Researcher: How does a nanobody grip a helical surface made largely of alanine, leucine and isoleucine, with a few charged residues among them? Such a surface offers few side chains to hydrogen-bond with. Our target is a bacterial DUF429 domain-containing protein.

Target sequence: MATARERTIRALAAAGRPSCVGIDLAGVERRETGVAVLVDGRLELLTSAGPDAEILALATLAGPGGTVAINSPLTRPLGRCCLEDDCPCRDDPGTRSRQLERELARMRVPALATALLKVLARRGERIATAMRGAGIEPIEVYPYATLRLLGLPTAGKKTADGRRRIRRALKPLVPGLDRQHASEHRLDAIVCAYTAQLWREGRARAVGVPEEGLMIIPAATDLVPESKRRG

Starting nanobody: QVQLQESGGGLVQAGGSLRLSCAASGSISNIFQTGWYRQAPGKQRELLASINILDIPLYADSVKDRFTISRDNAKNTVYLQINSLKPEDTAVYYCNSAKFDSSGETVHYWGQGTQVTVSS

Structure prediction before any mutation:
Amino acid sequence: MATARERTIRALAAAGRPSCVGIDLAGVERRETGVAVLVDGRLELLTSAGPDAEILALATLAGPGGTVAINSPLTRPLGRCCLEDDCPCRDDPGTRSRQLERELARMRVPALATALLKVLARRGERIATAMRGAGIEPIEVYPYATLRLLGLPTAGKKTADGRRRIRRALKPLVPGLDRQHASEHRLDAIVCAYTAQLWREGRARAVGVPEEGLMIIPAATDLVPESKRRG
Amino acid sequence: QVQLQESGGGLVQAGGSLRLSCAASGSISNIFQTGWYRQAPGKQRELLASINILDIPLYADSVKDRFTISRDNAKNTVYLQINSLKPEDTAVYYCNSAKFDSSGETVHYWGQGTQVTVSS
């Protein structure tokens, strides 16, 4: 007997409509990866995955003309041959961060340097490579940046109250959300999918340089005022 | 290693149907995708359909209204139902499975192929 999840996945696959798939990638398979699918702006699937094979399969739900957005570094800084602590890359003039991370810092959106996220980044590069082999070009997103730049709550995702505040803020933007309780990873997956939607609608922009990798963020007109930092 | 055995090919008249089978054996854990390809004489091998571990199919545009891919997990077998066959569908049909190796890289395994001949 097919589960509700299995029935939903079959229905989405059969419909084949261009969709936004958001993935909050965990560094390892044993930890929760959040996955969200938006169809015409409505949340139609909110689930979790572990293995790479499952994540790749769920990504195909984007369909022709759809978009997959992943919360993970998908590239490394120019000049590095790897991200390992003991790699001979230290003889190269490579940096710990990509230009996109430095651009985010100038916009007062803190992001960790890619070299400090090496377990996640290695997985992200591998999964993006597998997706490209299947004809899917994923975009890199950062849910914290999306929430921050849209002026939405970012704090307290590890508490039920914080997740409730974020969910309430997302409800007007993502129809269908009000029917589900969501882990922090599933909430971040929704934000990833919503960023993909903004990109498809021309309401997002890229930061970084193409030869090193790009991240998609909401258009600049949505920046949070800096009044708190001065006070 | 993964071994793939295709079956179900043969000679069929135009307009007819066949069901091809791809039975997998060996080290089949971590197979994440299985697909059907075909190769006609003098042509490159082309992807027709694939199916992943969540039973999500993908079809080439040229066949998506005539071919159906499915999977029976209990038998470790993937099927390709090929309907409304035309002489131009004459080819050797190959099964391919993709799996991750121990370092996380994608490895492909191929069957020996099964001949489909469509007479008009």
């Amino acid at each position: 007997m097919a589960t509700a999840r299995e029935r939903t996945i079959r229905a989405l696959a059969a419909a084949g409509r261009p969709s936004c798939v958001g993935i909050d990638l965990a560094g390892v398979e044993r930890r929760e990866t959040g996955v969200a699918v938006l169809v015409d702006g409505r949340l139609e699937l909110l689930t979790s995955a572990g293995p790479d094979a499952e994540i790749l399969a769920l990504a195909t739900l984007a369909g022709p003309g759809g978009t997959v957005a992943i919360n993970s570094p998908l590239t490394r800084p120019l000049g590095r041959c790897c991200l390992e602590d003991d790699c001979p890359c230290r003889d190269d003039p490579g940096t710990r961060s990509r230009q996109l991370e430095r651009e985010l810092a100038r916009m007062r959106v803190p992001a960790l340097a890619t070299a400090l996220l090496k377990v996640l980044a290695r997985r992200g590069e591998r999964i993006a490579t597998a997706m490209r082999g299947a004809g899917i070009e994923p975009i890199e997103v950062y849910p914290y940046a999306t929430l921050r730049l849209l002026g939405l709550p970012t704090a307290g995702k590890k508490t039920a109250d914080g997740r409730r505040r974020i969910r309430r803020a997302l409800k007007p933007l993502v129809p269908g959300l009000d029917r589900q309780h969501a882990s922090e990873h599933r909430l971040d997956a929704i934000v990833c999918a919503y960023t993909a939607q903004l990109w498809r609608e021309g309401r997002a922009r890229a930061v970084g340089v193409p030869e090193e990798g790009l991240m998609i963020i909401p258009a600049a007109t949505d920046l949070v005022p800096e009044s708190k930092r001065r006070g | 290693q993964v071994q793939l055995q295709e079956s179900g090919g043969g000679l069929v008249q135009a307009g007819g149907s066949l069901r091809l089978s791809c039975a997998a054996s060996g080290s089949i854990s971590n197979i994440f995708q299985t697909g059907w390809y075909r190769q006609a004489p003098g042509k490159q091998r082309e992807l027709l359909a694939s199916i992943n571990i969540l039973d999500i199919p993908l079809y080439a545009d040229s066949v998506k209204d005539r071919f159906t891919i499915s999977r029976d997990n209990a038998k470790n077998t993937v099927y390709l139902q090929i309907n409304s066959l035309k002489p131009e569908d004459t080819a050797v049909y190959y099964c391919n499975s993709a799996k991750f190796d121990s370092s996380g890289e994608t490895v492909h395994y191929w069957g020996q192929g099964t001949q489909v001949t469509v007479s008009s």

Modeller: The structures and binding changes we discuss are a model's predictions, not observations. Numbering is sequential along each chain, with no antibody scheme.

At the start, the binder's F32 in CDR1 rests on target A53 and L56. In CDR2, N52 lies against target A57 and hydrogen-bonds to T60, I53 meets target A53 and E54, L54 covers target A57 and L58, and I56 contacts target I9, A13 and L61. F100 in CDR3 sits on target D52 and A53.

Researcher: What happens with P57I in the binder's CDR2 and V107I in CDR3?

Modeller: The pair is predicted to be advantageous. P57 only grazes target A13, and neither isoleucine holds a lasting contact, nor does the original V107. The new contacts appear elsewhere in CDR3: the backbone of G104 hydrogen-bonds to that of target A130, and E105 lies against target T129. The loops may settle differently, but neither mutation can be credited alone. Both go into the baseline, the best design so far.

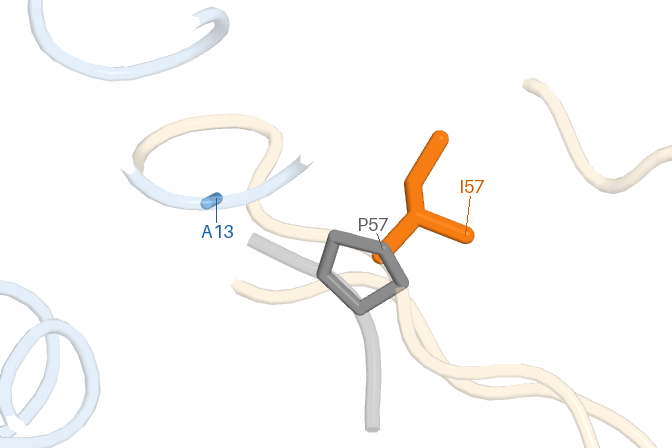
P57I near target A13, with the old side chain gray, the new one orange and target residues blue. The close-ups each come from a single predicted structure, whose polar contacts are dashed; only those that persist from model to model count as bonds in the text.

Researcher: And I56Y, in CDR2?

Modeller: That is a large predicted loss. The binder's I56 nestles against target I9, A13 and L61, an entirely nonpolar patch, whereas the tyrosine mutant cannot be placed with confidence. A long, flat ring tipped with a hydroxyl probably fits badly where a compact, branched side chain sits. I56 stays.

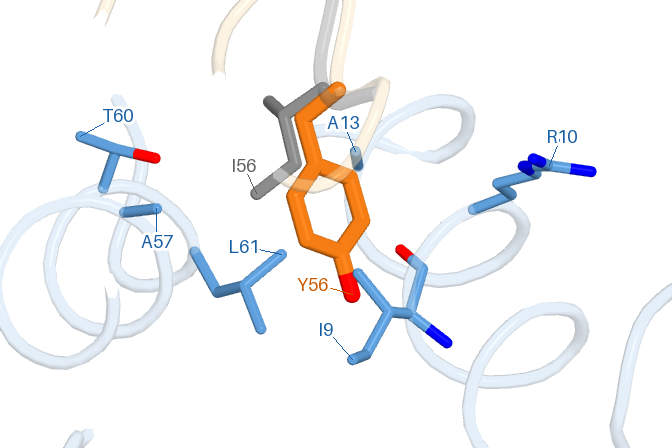
I56Y laid onto the earlier design's pose, with target I9, R10, A13, A57, T60 and L61.

Researcher: How about F100M with G104Q, both in CDR3?

Modeller: This mutant is far inferior by the score. In the baseline, F100 lies on target L56 and A130, and G104 makes its backbone hydrogen bond to A130. The mutant has no reliable pose. Methionine lacks the rigid ring, and glutamine may crowd a close backbone approach, so either could be responsible. Neither is kept.

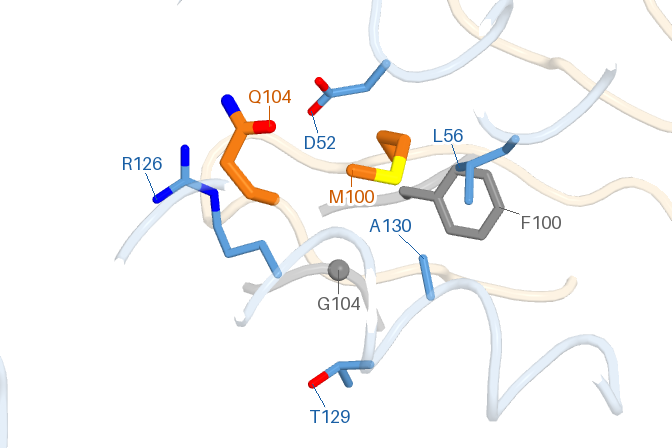
F100M and G104Q, with target D52, L56, R126, T129 and A130.

Researcher: What does F100N do by itself?

Modeller: It is predicted to bind much more weakly. Where phenylalanine presses against target L56 and A130, asparagine only brushes them. This mutation stands alone, so position 100 itself matters. I infer that these nonpolar residues need a broad hydrophobic face, which a short polar amide cannot supply. The baseline keeps F100.

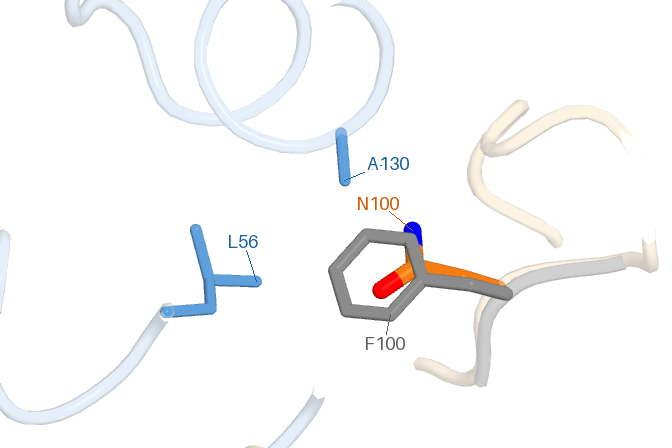
F100N beside target L56 and A130.

Researcher: Take D55K in CDR2 together with D101E in CDR3.

Modeller: Together they are predicted to be severely damaging. In the baseline, D55 forms a salt bridge with target R10, while D101 just reaches target R126. The mutant's placement is uncertain. Lysine would replace an attraction with two neighbouring positive charges, making it the likelier culprit, though the longer acid at 101 is not cleared. Both aspartates remain.

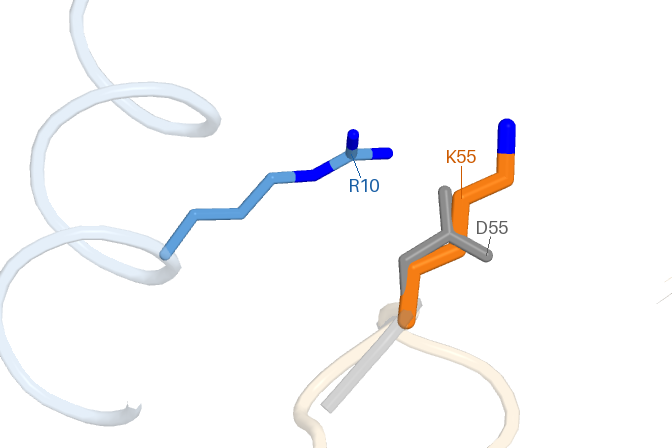
D55K beside target R10.

Researcher: What about I56E in CDR2 with G104V in CDR3?

Modeller: The predicted loss is large. No trustworthy pose emerges to replace I56's contacts with target I9, A13 and L61, or G104's bond to target A130. Burying glutamate on that patch would strip water from a charge, and branched valine restricts the backbone far more than glycine does. Both explanations are plausible and cannot be separated here. The baseline is unchanged.

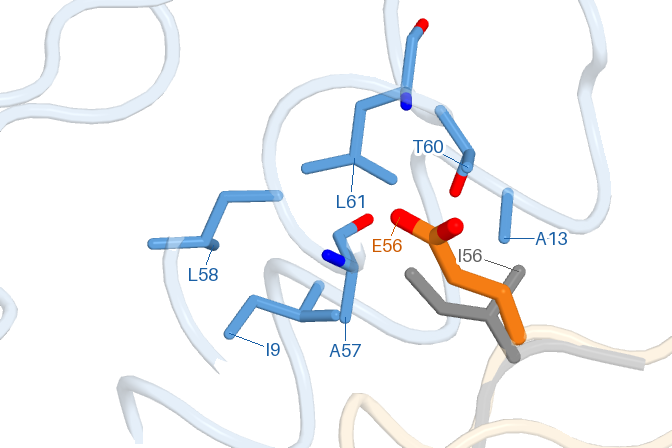
I56E laid onto the earlier design's pose, with target I9, A13, A57, L58, T60 and L61.

Researcher: How do S103D and T106N fare in CDR3?

Modeller: They are inferior by the score, plainly but less drastically. Residue 103 skims target R126 and T129 as either serine or aspartate, so the added charge finds no salt bridge. T106 grazes target G133, and asparagine extends that light touch to A130 and A134. These faint contacts do not explain the loss, and the pair is dropped.

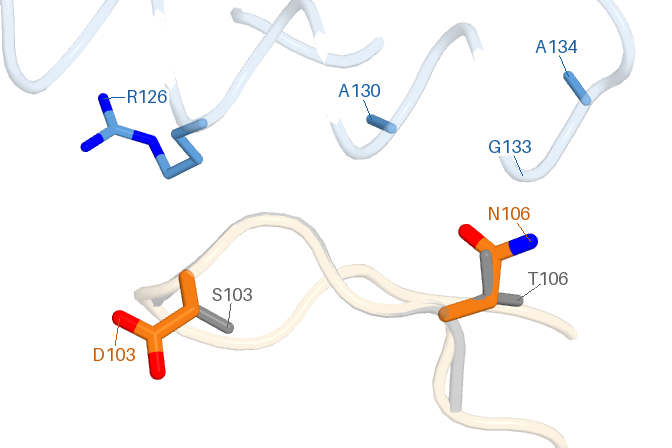
S103D and T106N, with target R126, A130, G133 and A134.

Researcher: And F100Y with E105R, in the same loop?

Modeller: The model predicts much weaker binding. The baseline has F100 against target L56 and A130, and E105 against T129, but the mutant has no dependable binding geometry. Tyrosine keeps the ring yet adds a hydroxyl that may be awkward to bury. Arginine reverses a charge in a loop that passes target R126. Either could do the harm, and neither carries forward.

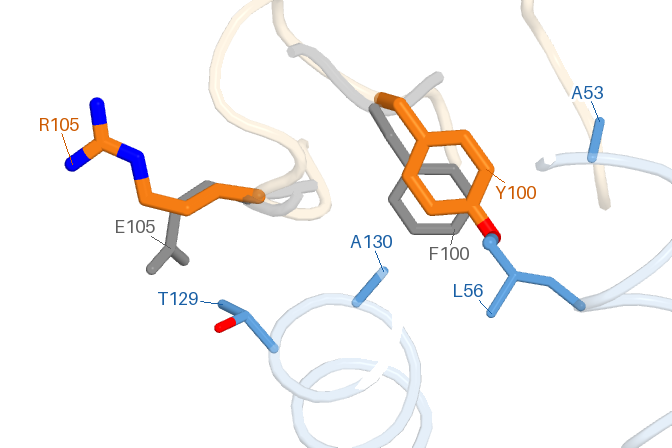
F100Y and E105R, with target A53, L56, T129 and A130.

Researcher: What comes of F32W, in CDR1?

Modeller: It brings a large predicted gain. In the baseline, F32 covers target A53, L56 and A57. Tryptophan keeps those contacts and also reaches target T60 and A134, spanning two helical stretches. Alanines leave room on a helix face, and the larger ring system probably fills that room and buries more nonpolar surface. W32 joins I57 and I107 in the baseline.

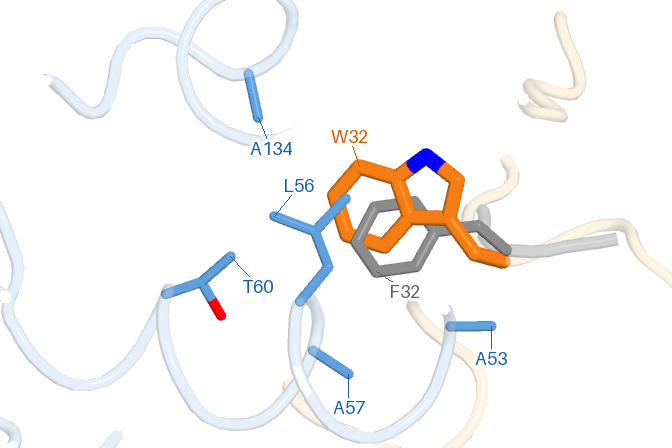
F32W against target A53, L56, A57, T60 and A134.

Researcher: On that baseline, what about S103D with T106V in CDR3?

Modeller: The combination is predicted to be very damaging. S103 lightly touches target R126 and T129, and T106 does the same with A130 and G133. In the mutant, D103 makes a hydrogen bond involving backbone with R126, and V106 settles onto A130. However, G104 loses its bond to target A130, and E105 leaves target T129. The loop seems to trade its existing hold for a poorer one, so new contacts need not mean a better design. Both mutations are discarded.

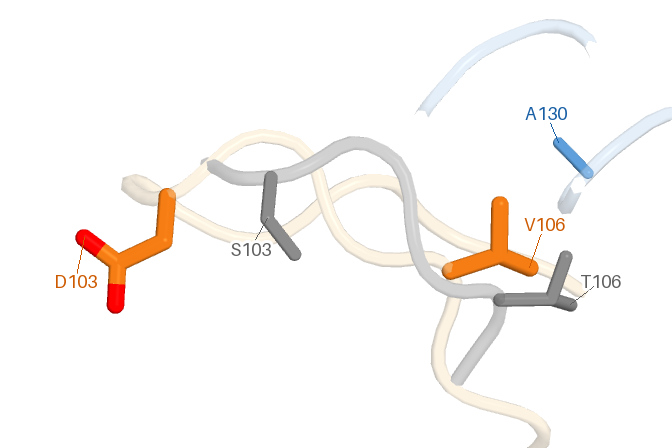
S103D and T106V near target A130, with the old binder laid onto the new pose.

Researcher: What is the effect of S102R, also in CDR3?

Modeller: By the score it is far inferior. Serine and arginine alike make only glancing contact with target R126, so the contacts do not account for the drop. Repulsion between the two arginines is a reasonable guess. S102 is retained.

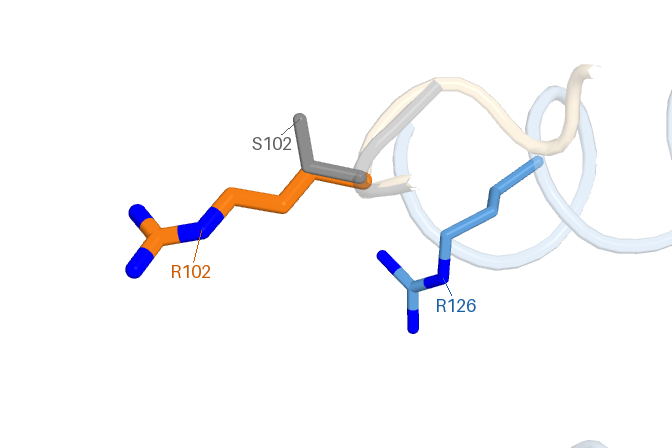
S102R beside target R126.

Researcher: Consider W32F in CDR1 with S103D in CDR3.

Modeller: That gives a large predicted loss. Phenylalanine keeps target A53, L56 and A57 but gives up T60 and A134, while D103, like serine, merely skims target R126 and T129. This mirrors the isolated F32W result, so the smaller ring probably explains much of it. S103D may contribute, since every mutant carrying it scores lower, but it never appears alone. The baseline stands.

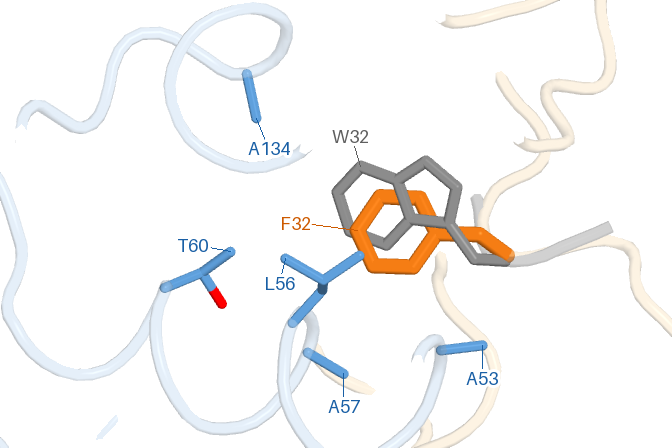
W32F against target A53, L56, A57, T60 and A134.

Researcher: How does the binder respond to L58H, by CDR2, and D101M in CDR3?

Modeller: It is predicted to bind far more weakly. Neither leucine nor histidine at 58 has a persistent target contact, and methionine loses D101's slight touch on target R126. Elsewhere, N52 gains a hydrogen bond to the backbone of target A57, and S102 gains a backbone-mediated one with R126, while E105 comes off target T129. The extra bonds do not rescue the mutant, and the contacts leave the size of the loss unexplained. Neither mutation is adopted.

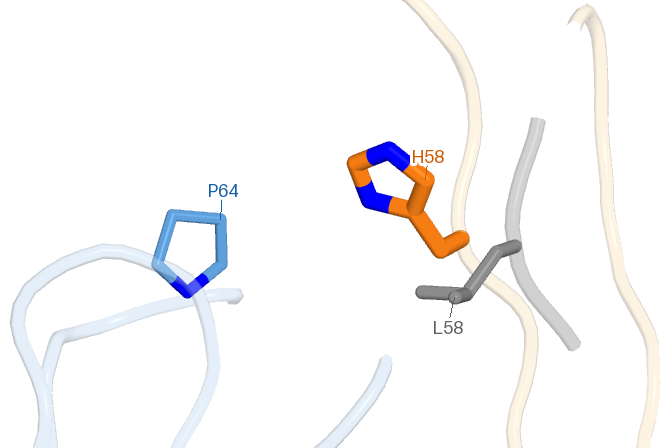
L58H, with target P64.

Researcher: And N52F with L54M, both in CDR2?

Modeller: They are predicted to be strongly damaging. In the baseline, N52 sits against target A57, and L54 against target E54, A57 and L58. The mutant cannot be positioned reliably. Phenylalanine may be too bulky so close to the helix, or flexible methionine may fit less well than leucine. The baseline keeps its residues.

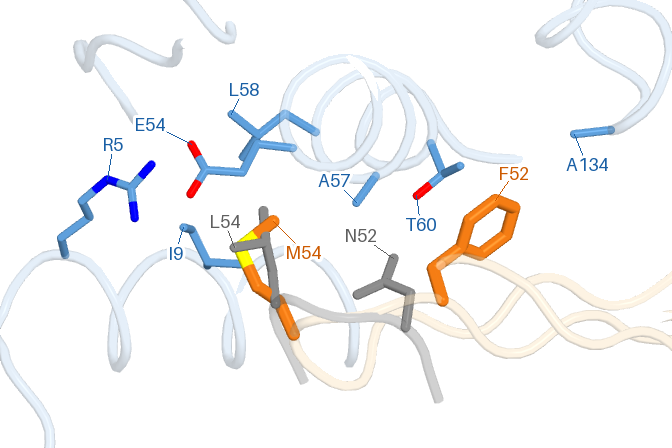
N52F and L54M, with target R5, I9, E54, A57, L58, T60 and A134.

Researcher: Which design comes out best overall?

Modeller: The one carrying F32W, P57I and V107I. It is predicted to bind much more tightly than the starting nanobody, and its interface is modelled with confidence.

Final nanobody: QVQLQESGGGLVQAGGSLRLSCAASGSISNIWQTGWYRQAPGKQRELLASINILDIILYADSVKDRFTISRDNAKNTVYLQINSLKPEDTAVYYCNSAKFDSSGETIHYWGQGTQVTVSS

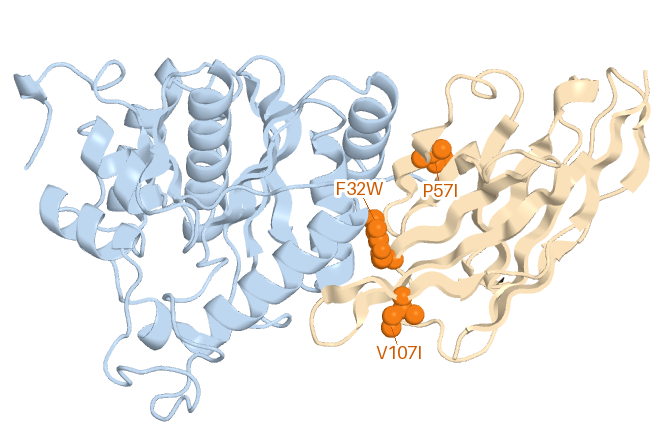
The whole final complex, with the target pale blue, the binder pale orange and the side chains that differ from the start as orange spheres.

Researcher: So what does this target want from a binder?

Modeller: The predictions favor hydrophobic side chains matched in shape to each patch. Single mutations support tryptophan at binder position 32, reaching from target A53 and L56 to T60 and A134; phenylalanine at 100, over target A53, L56 and A130; and compact isoleucine at 56, against target I9, A13 and L61. The binder's N52, I53 and L54 complete the cover of the helix from target A53 to L58.

With less direct evidence, they favor an acid at 55 facing target R10, glycine at 104 bonding to the backbone of target A130, and glutamate at 105 against target T129. I57 and I107 are supported only as a pair.

The predictions argue against a smaller ring at 32, a small polar residue at 100, bulk or charge at 56, and positive charge near the target's arginines. They also disfavor CDR3 mutations that win new contacts at the cost of the loop's hold on target T129 and A130.